A binder for the archaeal ArnR1-like winged helix-turn-helix domain-containing protein faced a problem of mixed chemistry. The site, mostly helical, set leucines, isoleucines and aromatic rings among arginines and lysines, so a partner had to cover nonpolar surface while accommodating the positive charges beside it. A ranked series of variants of a 66-residue minibinder was examined against this site. All structures and outcomes were in silico predictions from a model of the interface, and none was measured.

Target sequence: MSGRRIMQRSRWELILDILGVISDEGRRAKKTRIMKKAYLDWWSFEKYFAKLQERGFVEKIEDPAVGTIYGLTERGKDLQGRLKDVGAILQ

Starting binder sequence: PDIDAMTTDEAKRYLSDQLSEALAGWLGLGPEAKRDPSPAAIAAHRRNLLRTLADIARVMEERRRQ

Computed backbone of the complex, before any changes:
């Protein structure tokens, strides 16, 4: 994710950025790392992240070696793909 | 609003806003989000999101052909 979108992102762009960071981390993403790479403050990040989990786009994984990590579900990958396609059209 | 009367930039902004609203509805992020949504309400928000995505693709393709 580039700095081009850090200050004035629409909600769909913020959601896509969160999904993208998780996808790029290959199901090894720590929550704080996702927030940092998505360039969100804690309040905004927690709001979006909690709902993405609740709606089944992001799954929590308890790994004995590395602790709590996160990955995209199949529904999350589908949403990411759809938002990428539309984002390319809307630019 | 009449999309055909908009410039392309206006249409893009409008469709972007519609997409954000559809996602907010599905995720339960709007001002009315305090209710636990029924399965039927969640399904309706999902259908609205899919319709919004299809509309974006259709409208922007039509404008590309001009």
């Amino acid at each position: 994710m580039s700095g081009r979108r850090i200050m004035q992102r629409s909600r769909w762009e913020l959601i896509l950025d969160i999904l993208g960071v998780i996808s790029d981390e290959g199901r090894r993403a720590k929550k704080t790392r996702i927030m940092k790479k998505a360039y969100l403050d804690w309040w905004s990040f927690e709001k979006y992240f909690a709902k993405l989990q609740e709606r089944g786009f992001v799954e929590k994984i308890e790994d004995p070696a590395v602790g709590t990590i996160y990955g995209l579900t199949e529904r999350g990958k589908d949403l990411q793909g759809r938002l990428k396609d539309v984002g390319a059209i809307l630019q | 609003p009449d999309i055909d009367a908009m410039t392309t930039d206006e249409a893009k902004r409008y469709l972007s806003d519609q997409l954000s609203e559809a996602l907010a509805g599905w995720l339960g992020l709007g001002p009315e989000a305090k209710r636990d949504p029924s399965p039927a309400a969640i399904a309706a928000h999902r259908r609205n999101l899919l319709r919004t995505l299809a509309d974006i693709a259709r409208v922007m393709e039509e404008r590309r052909r001009q």

Each mutant was built on, and compared with, the best design so far, called the reference. In the starting design, binder helix 1 ran past target L90, W12, R11 and I15, the following loop met target K47, Y48 and K51, and helix 3 lay along the target from R82 to L90.

When L to M at position 15, S to H at position 16 and P to R at position 37 were introduced, predicted binding was greatly weakened. Binder M15 remained marginal, and R37, in the loop, found no steady partner. H16 kept the hydrogen bond to target W12 and pressed against that residue and target L90. Further along helix 1, however, binder S20 lost its hydrogen bonds to the target backbone and E21 its salt bridge to target R11, suggesting that the larger ring may have displaced the helix.

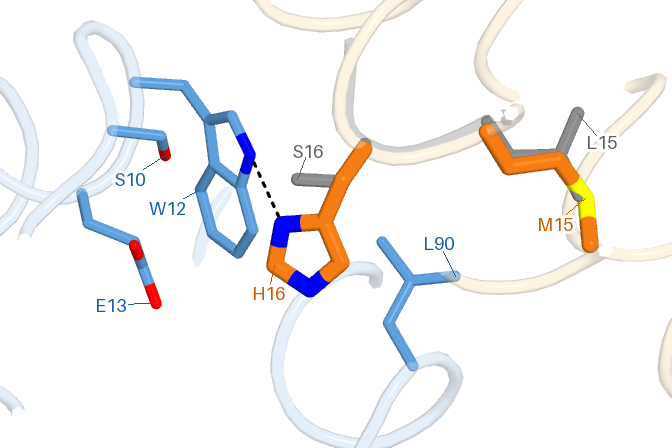
S to H at position 16 and L to M at position 15 near target W12 and L90, with old side chains gray, new ones orange and target residues blue. These views use one predicted model apiece and draw its polar contacts as dashes; the discussion ignores those that don't recur across predictions.

The mutation A to M at position 24 was predicted to enhance affinity, and this mutant became the reference. Alanine at this helix 1 position had reached only target R11, whereas methionine also reached target Y48. Its flexible, nonpolar chain plausibly suited both the aromatic ring and the hydrocarbon stem of the arginine, outweighing some packing lost by binder L23 and L27.

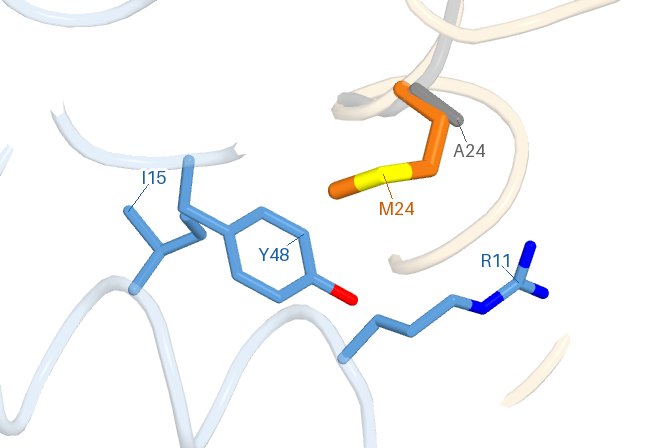
A to M at position 24, with target R11, I15 and Y48.

With L to W at position 23 and L to Q at position 27, the binder was predicted to rank far below the reference and could not be placed reliably. These helix 1 leucines had together covered target W12, I15, F57 and L79. A bulky indole could have crowded that nonpolar patch, and an amide would be costly to bury there, but the two effects were not separated.

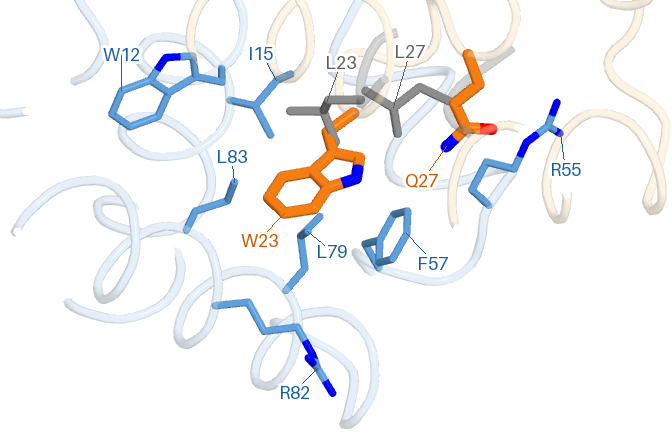
L to W at position 23 and L to Q at position 27, laid onto the reference pose beside target W12, I15, F57 and L79.

The next mutant combined K to R at position 12 with S to A at position 16, which severely hurt predicted binding. Arginine rested on target L90 as lysine had, but alanine could not make the serine's hydrogen bonds to target S10 and W12. The missing hydroxyl was the more visible explanation, although position 12 may have contributed.

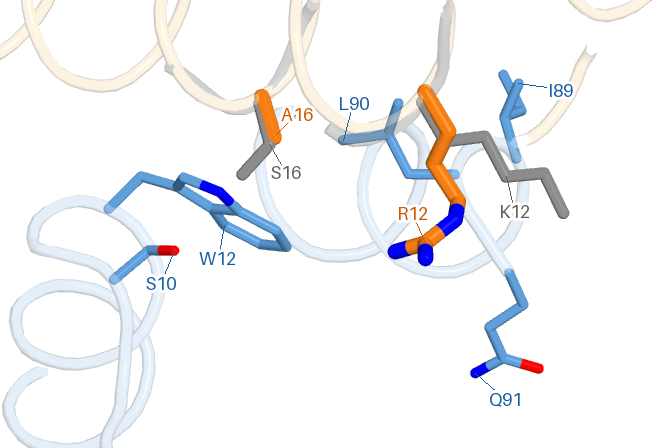
K to R at position 12 and S to A at position 16, with target S10, W12 and L90.

Introducing D to Q at position 17 and L to Y at position 53 left modelled binding essentially unchanged. Position 17 only grazed target R11 in either form, and the tyrosine on helix 3 inherited the leucine's contacts with target R82 and V86. The larger ring thus found no new partner, and the reference was retained.

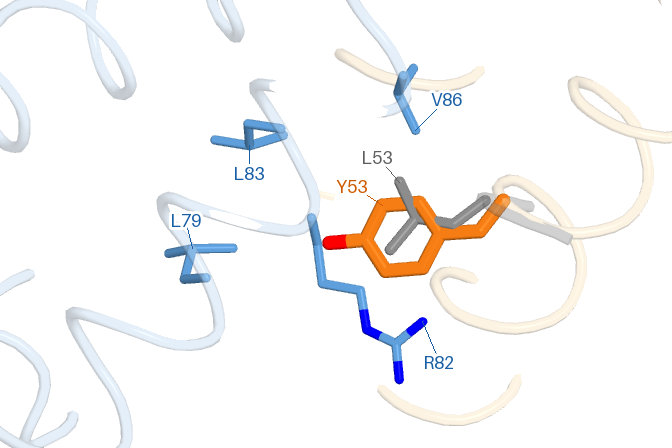
L to Y at position 53, with target R82 and V86.

The pair G to T at position 30 and I to Q at position 42 was computed to enhance affinity and was carried forward. Loop position 30 had no steady target contact before or after, and the glutamine on helix 3 lay against target R55, as isoleucine had. Binder M24 gained packing with target I15, and binder L27 with target R55. The benefit may have been indirect, since the mutated residues' own contacts did not explain it.

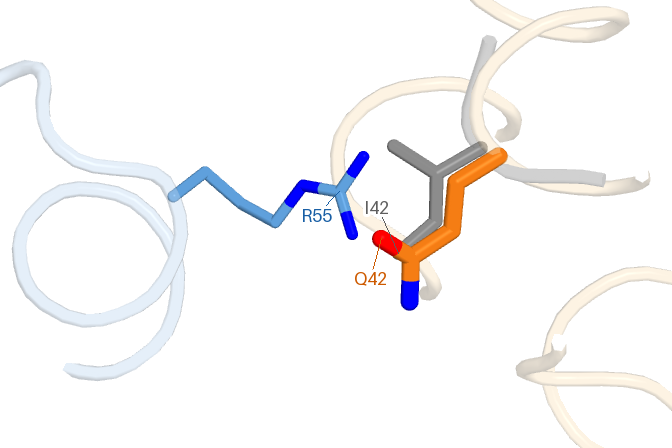
I to Q at position 42, with target R55.

With L to Y at position 27 and Q to R at position 42, the binder fell far below the reference in predicted binding. Tyrosine preserved much of the leucine's packing, including that with target I15 and F57, and its backbone hydrogen-bonded to target K51 and R55. The arginine, however, brought a positive charge close to target R55. Repulsion, the bulk of the ring, or both may have been responsible.

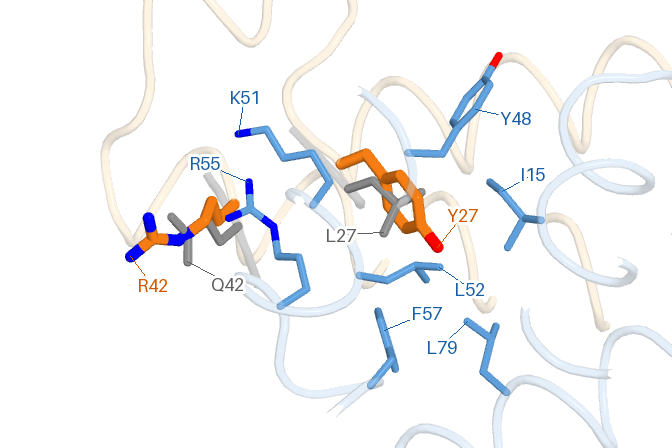
L to Y at position 27 and Q to R at position 42, with target I15, K51, R55 and F57.

Next came K to F at position 12, which hurt predicted binding. The ring maintained contact with target L90 but could not replace the hydrogen bond that lysine donated, in this reference, to the backbone of target Q91. This part of helix 1 appeared to suit a hydrocarbon stem ending in an amine.

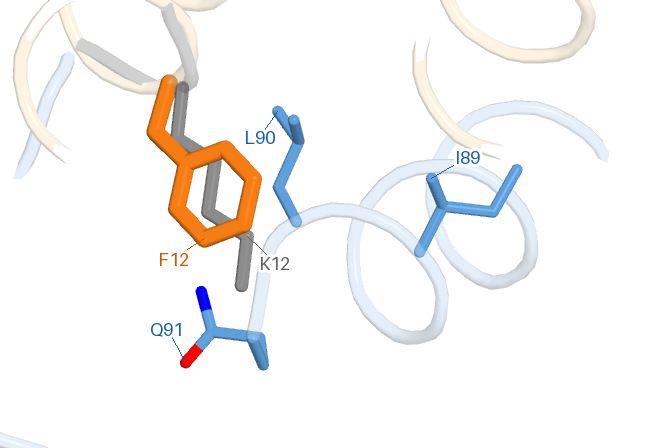
K to F at position 12, with target I89, L90 and Q91.

When K to L at position 12 was introduced, computed binding was sharply weakened. Leucine likewise kept the contact with target L90 and gave up the bond to target Q91, while binder L53 lost its hold on target V86. Nonpolar contact alone again seemed insufficient, although the contacts did not clearly explain why leucine fared worse than phenylalanine.

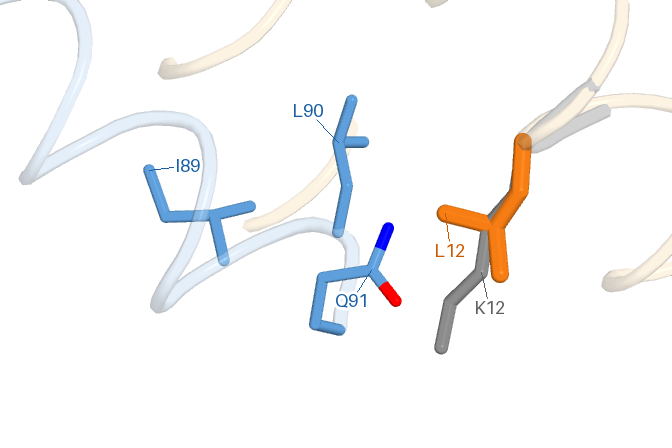
K to L at position 12, with target I89, L90 and Q91.

Together, L to V at position 19 and S to D at position 20 were predicted to reduce affinity. The shorter valine still met target W12 but no longer target L83. Aspartate preserved the hydrogen bonds to the backbone of target R11 and W12 and added a salt bridge to that arginine. The new ion pair apparently failed to repay the lost packing or the cost of desolvating a carboxylate.

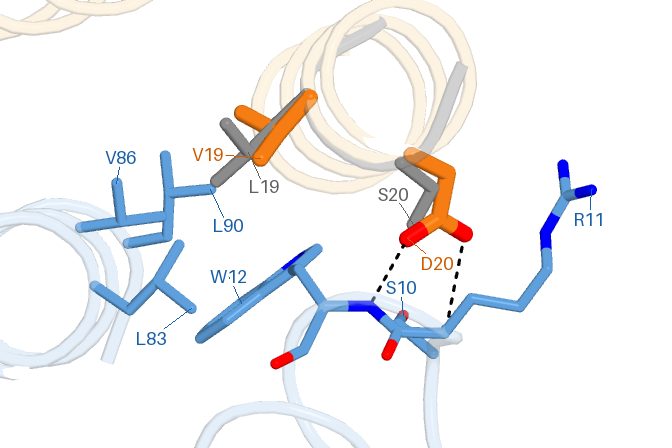
L to V at position 19 and S to D at position 20, with target S10, R11, W12 and L83.

With S to N at position 20, L to V at position 27 and A to G at position 57, the binder was expected to rank alongside the reference, which was kept. Asparagine reproduced the serine's bonds to the target backbone, valine still covered target I15 and F57, and position 57 remained at the fringe of target I89. Both helix 1 replacements conserved the local chemistry, which probably explained the tolerance.

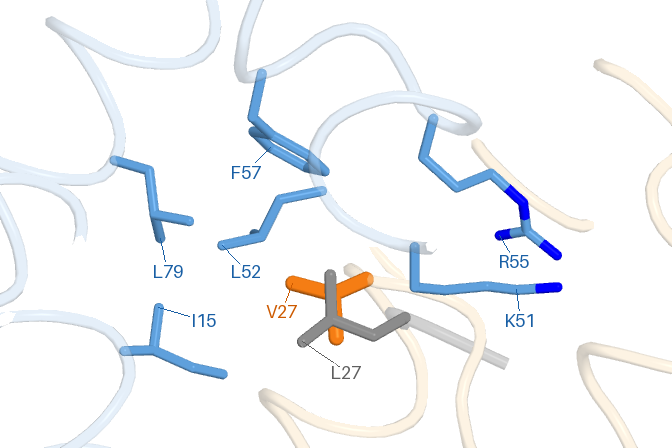
L to V at position 27, with target I15, L52 and F57.

Another mutant carried A to L at position 11, Q to I at position 42 and L to F at position 49. These helped predicted binding, and it became the reference. Position 11 made no steady contact, and the restored isoleucine stayed against target R55. On helix 3, L49 had scarcely reached target L79, whereas phenylalanine packed against both target L79 and L83. Fuller coverage of these leucines was the likeliest cause, though no mutant isolated it.

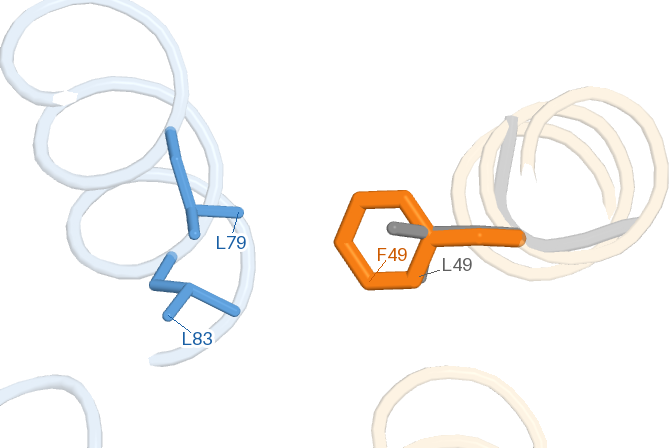
L to F at position 49, with target L79 and L83.

When L to G at position 27 was introduced, predicted binding was greatly weakened, and no dependable arrangement of the complex emerged. The leucine had sat among target I15, K51, R55 and F57. Glycine offers no side chain to fill that space and also favors helices poorly, so this single mutation suggested that position 27 was an anchor.

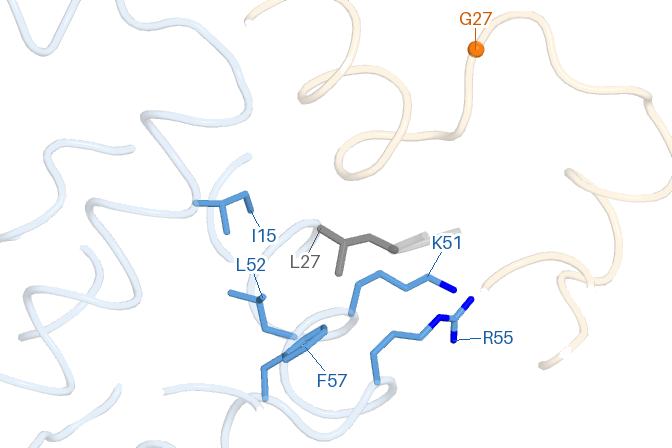
L to G at position 27, laid onto the reference pose beside target I15, K51, R55 and F57.

The combination of S to M at position 16, M to D at position 24 and M to L at position 60 was computed to reduce affinity strongly. Binder M16 exchanged hydrogen bonds to target S10 and W12 for packing against target L90. D24 formed a salt bridge with target R11 but left target Y48, and L60 hardly reached target I89. Binder S20 also lost its bonds to the target backbone, as in the H16 mutant, again hinting that bulk at position 16 shifted the helix.

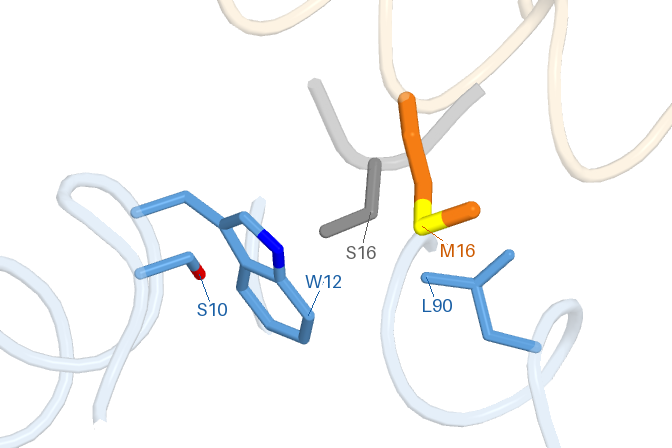
S to M at position 16, with target S10, W12 and L90.

With L to A at position 19, E to M at position 21 and A to G at position 41, the binder was predicted to rank level with the reference and did not replace it. Alanine retained contact with target W12 but not V86, methionine gave up the salt bridge to target R11, and position 41 stayed out of steady contact. Unless the changes offset one another, neither that ion pair nor the full leucine was essential.

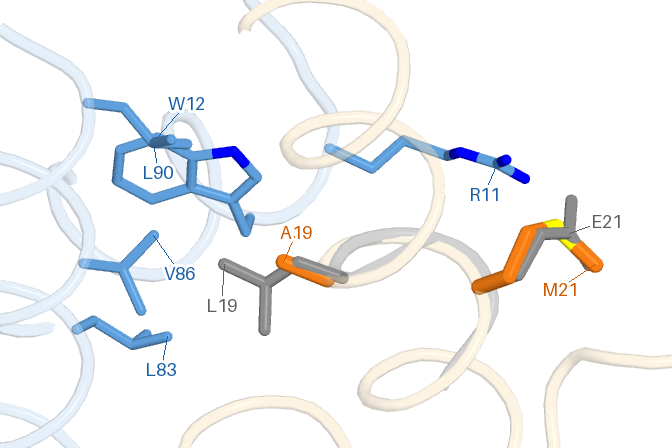
L to A at position 19 and E to M at position 21, with target R11, W12 and V86.

In the loop after helix 1, G to Y at position 28 and L to V at position 29 together hurt modelled binding. Tyrosine, replacing a residue with little contact, lay on target K51 and hydrogen-bonded to the backbone of target K47. Valine, however, lost the leucine's packing against target K47, Y48 and K51. That loss, or reduced loop flexibility, presumably outweighed the gain.

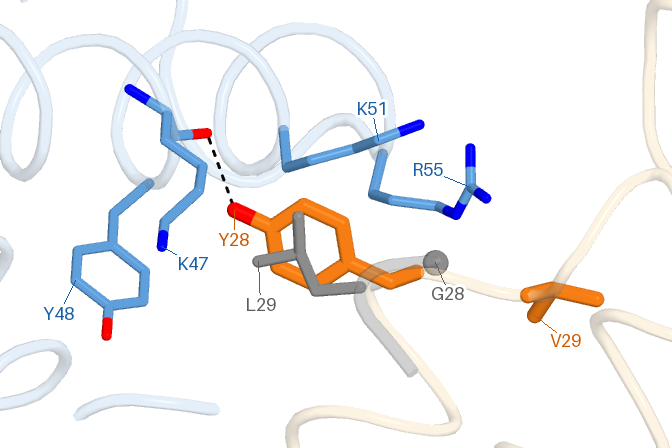
G to Y at position 28 and L to V at position 29, with target K47, Y48 and K51.

Introducing S to A at position 20, L to K at position 27 and L to I at position 50 greatly weakened predicted binding and left the binder's placement uncertain. Alanine removed the hydroxyl that had bonded to the target backbone, lysine put a charge where leucine had met target I15 and F57 between target K51 and R55, and isoleucine reshaped the residue facing target R82. Lysine seemed especially ill suited to its nonpolar, positively flanked site, but its share was unresolved.

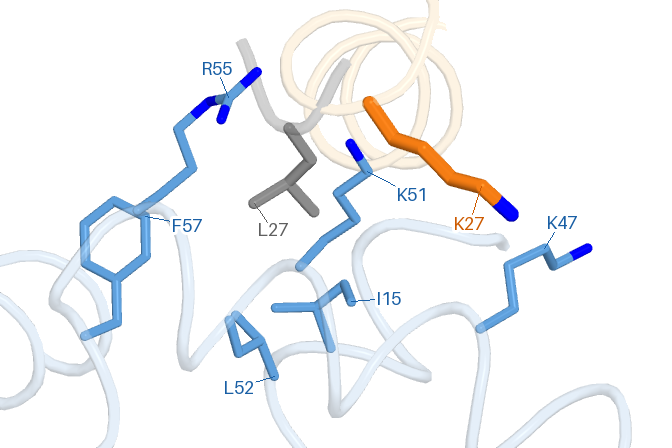
L to K at position 27, laid onto the reference pose beside target I15, K51, R55 and F57.

The mutation G to S at position 28 was predicted to be neutral for affinity and was not retained. Glycine had only brushed target K51 and R55, whereas serine hydrogen-bonded to the latter. A bond from a loop to a well-hydrated arginine may merely have replaced bonds to water.

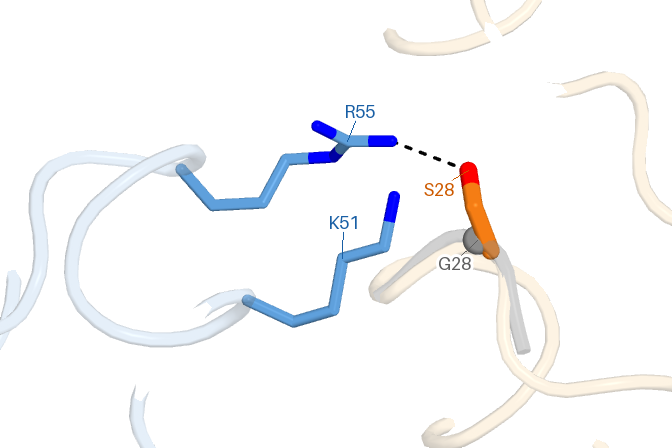
G to S at position 28, with target K51 and R55.

With K to W at position 12, S to M at position 20 and M to K at position 24, the binder ranked far below the reference in computed binding. The new tryptophan extended the contact with target L90 to target W12 and E13. Methionine, however, forfeited the serine's bonds to the target backbone, and lysine replaced packing against target R11 and Y48 with a like charge near that arginine. These polar penalties probably exceeded any benefit from the added surface.

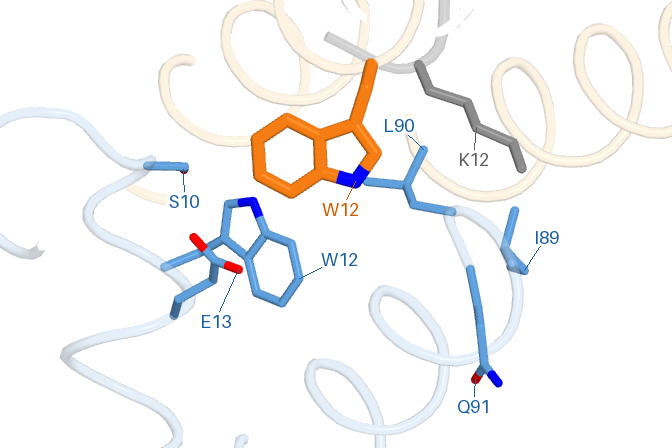
K to W at position 12, with target W12, E13 and L90.

The best design overall was therefore the mutant that introduced F49, and its predicted binding ranked far above that of the start, with a confidently modelled interface. It carried A to L at position 11, A to M at position 24, G to T at position 30 and L to F at position 49, with position 42 back at isoleucine.

Final binder sequence: PDIDAMTTDELKRYLSDQLSEALMGWLGLTPEAKRDPSPAAIAAHRRNFLRTLADIARVMEERRRQ

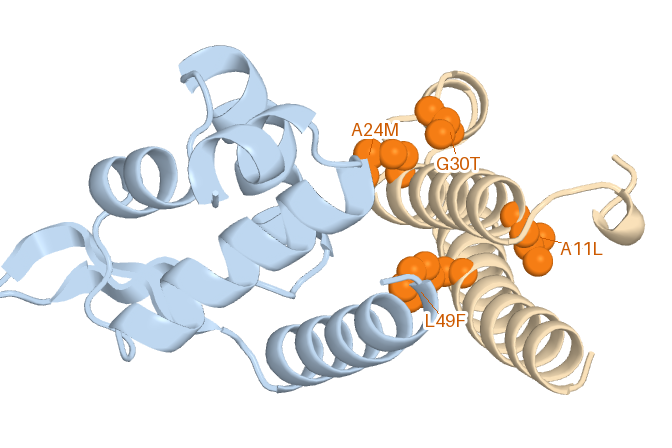
The whole final complex, with the target pale blue, the binder pale orange and side chains that differ from the start as orange spheres.

The predictions favored a binder whose helix 1 combined nonpolar anchors with compact hydrogen-bonding residues. Position 27 called for an aliphatic side chain, leucine or apparently valine, against target I15 and F57, supported by leucines at positions 23 and 29. Methionine at position 24, spanning target R11 and Y48, was the only gain traced to a single mutation. Serine was favored at position 16, facing target S10 and W12, and serine or asparagine at position 20, facing the target backbone, while lysine was preferred at position 12. On helix 3, the favored design laid F49, L53, I56 and M60 along target L79, L83, V86, I89 and L90.

The predictions argued against glycine at position 27 and nonpolar replacements at position 12. Less directly, because the mutations came in groups, they also disfavored polar or bulky residues at position 27, bulk at positions 16 and 23, a shorter side chain at position 29, and positive charge at positions 24 and 42 beside target R11 and R55. Despite the site's many basic residues, no mutant that added a salt bridge improved predicted binding, and well-fitted nonpolar contact that preserved the hydrogen bonds from positions 16 and 20 was the better-supported choice.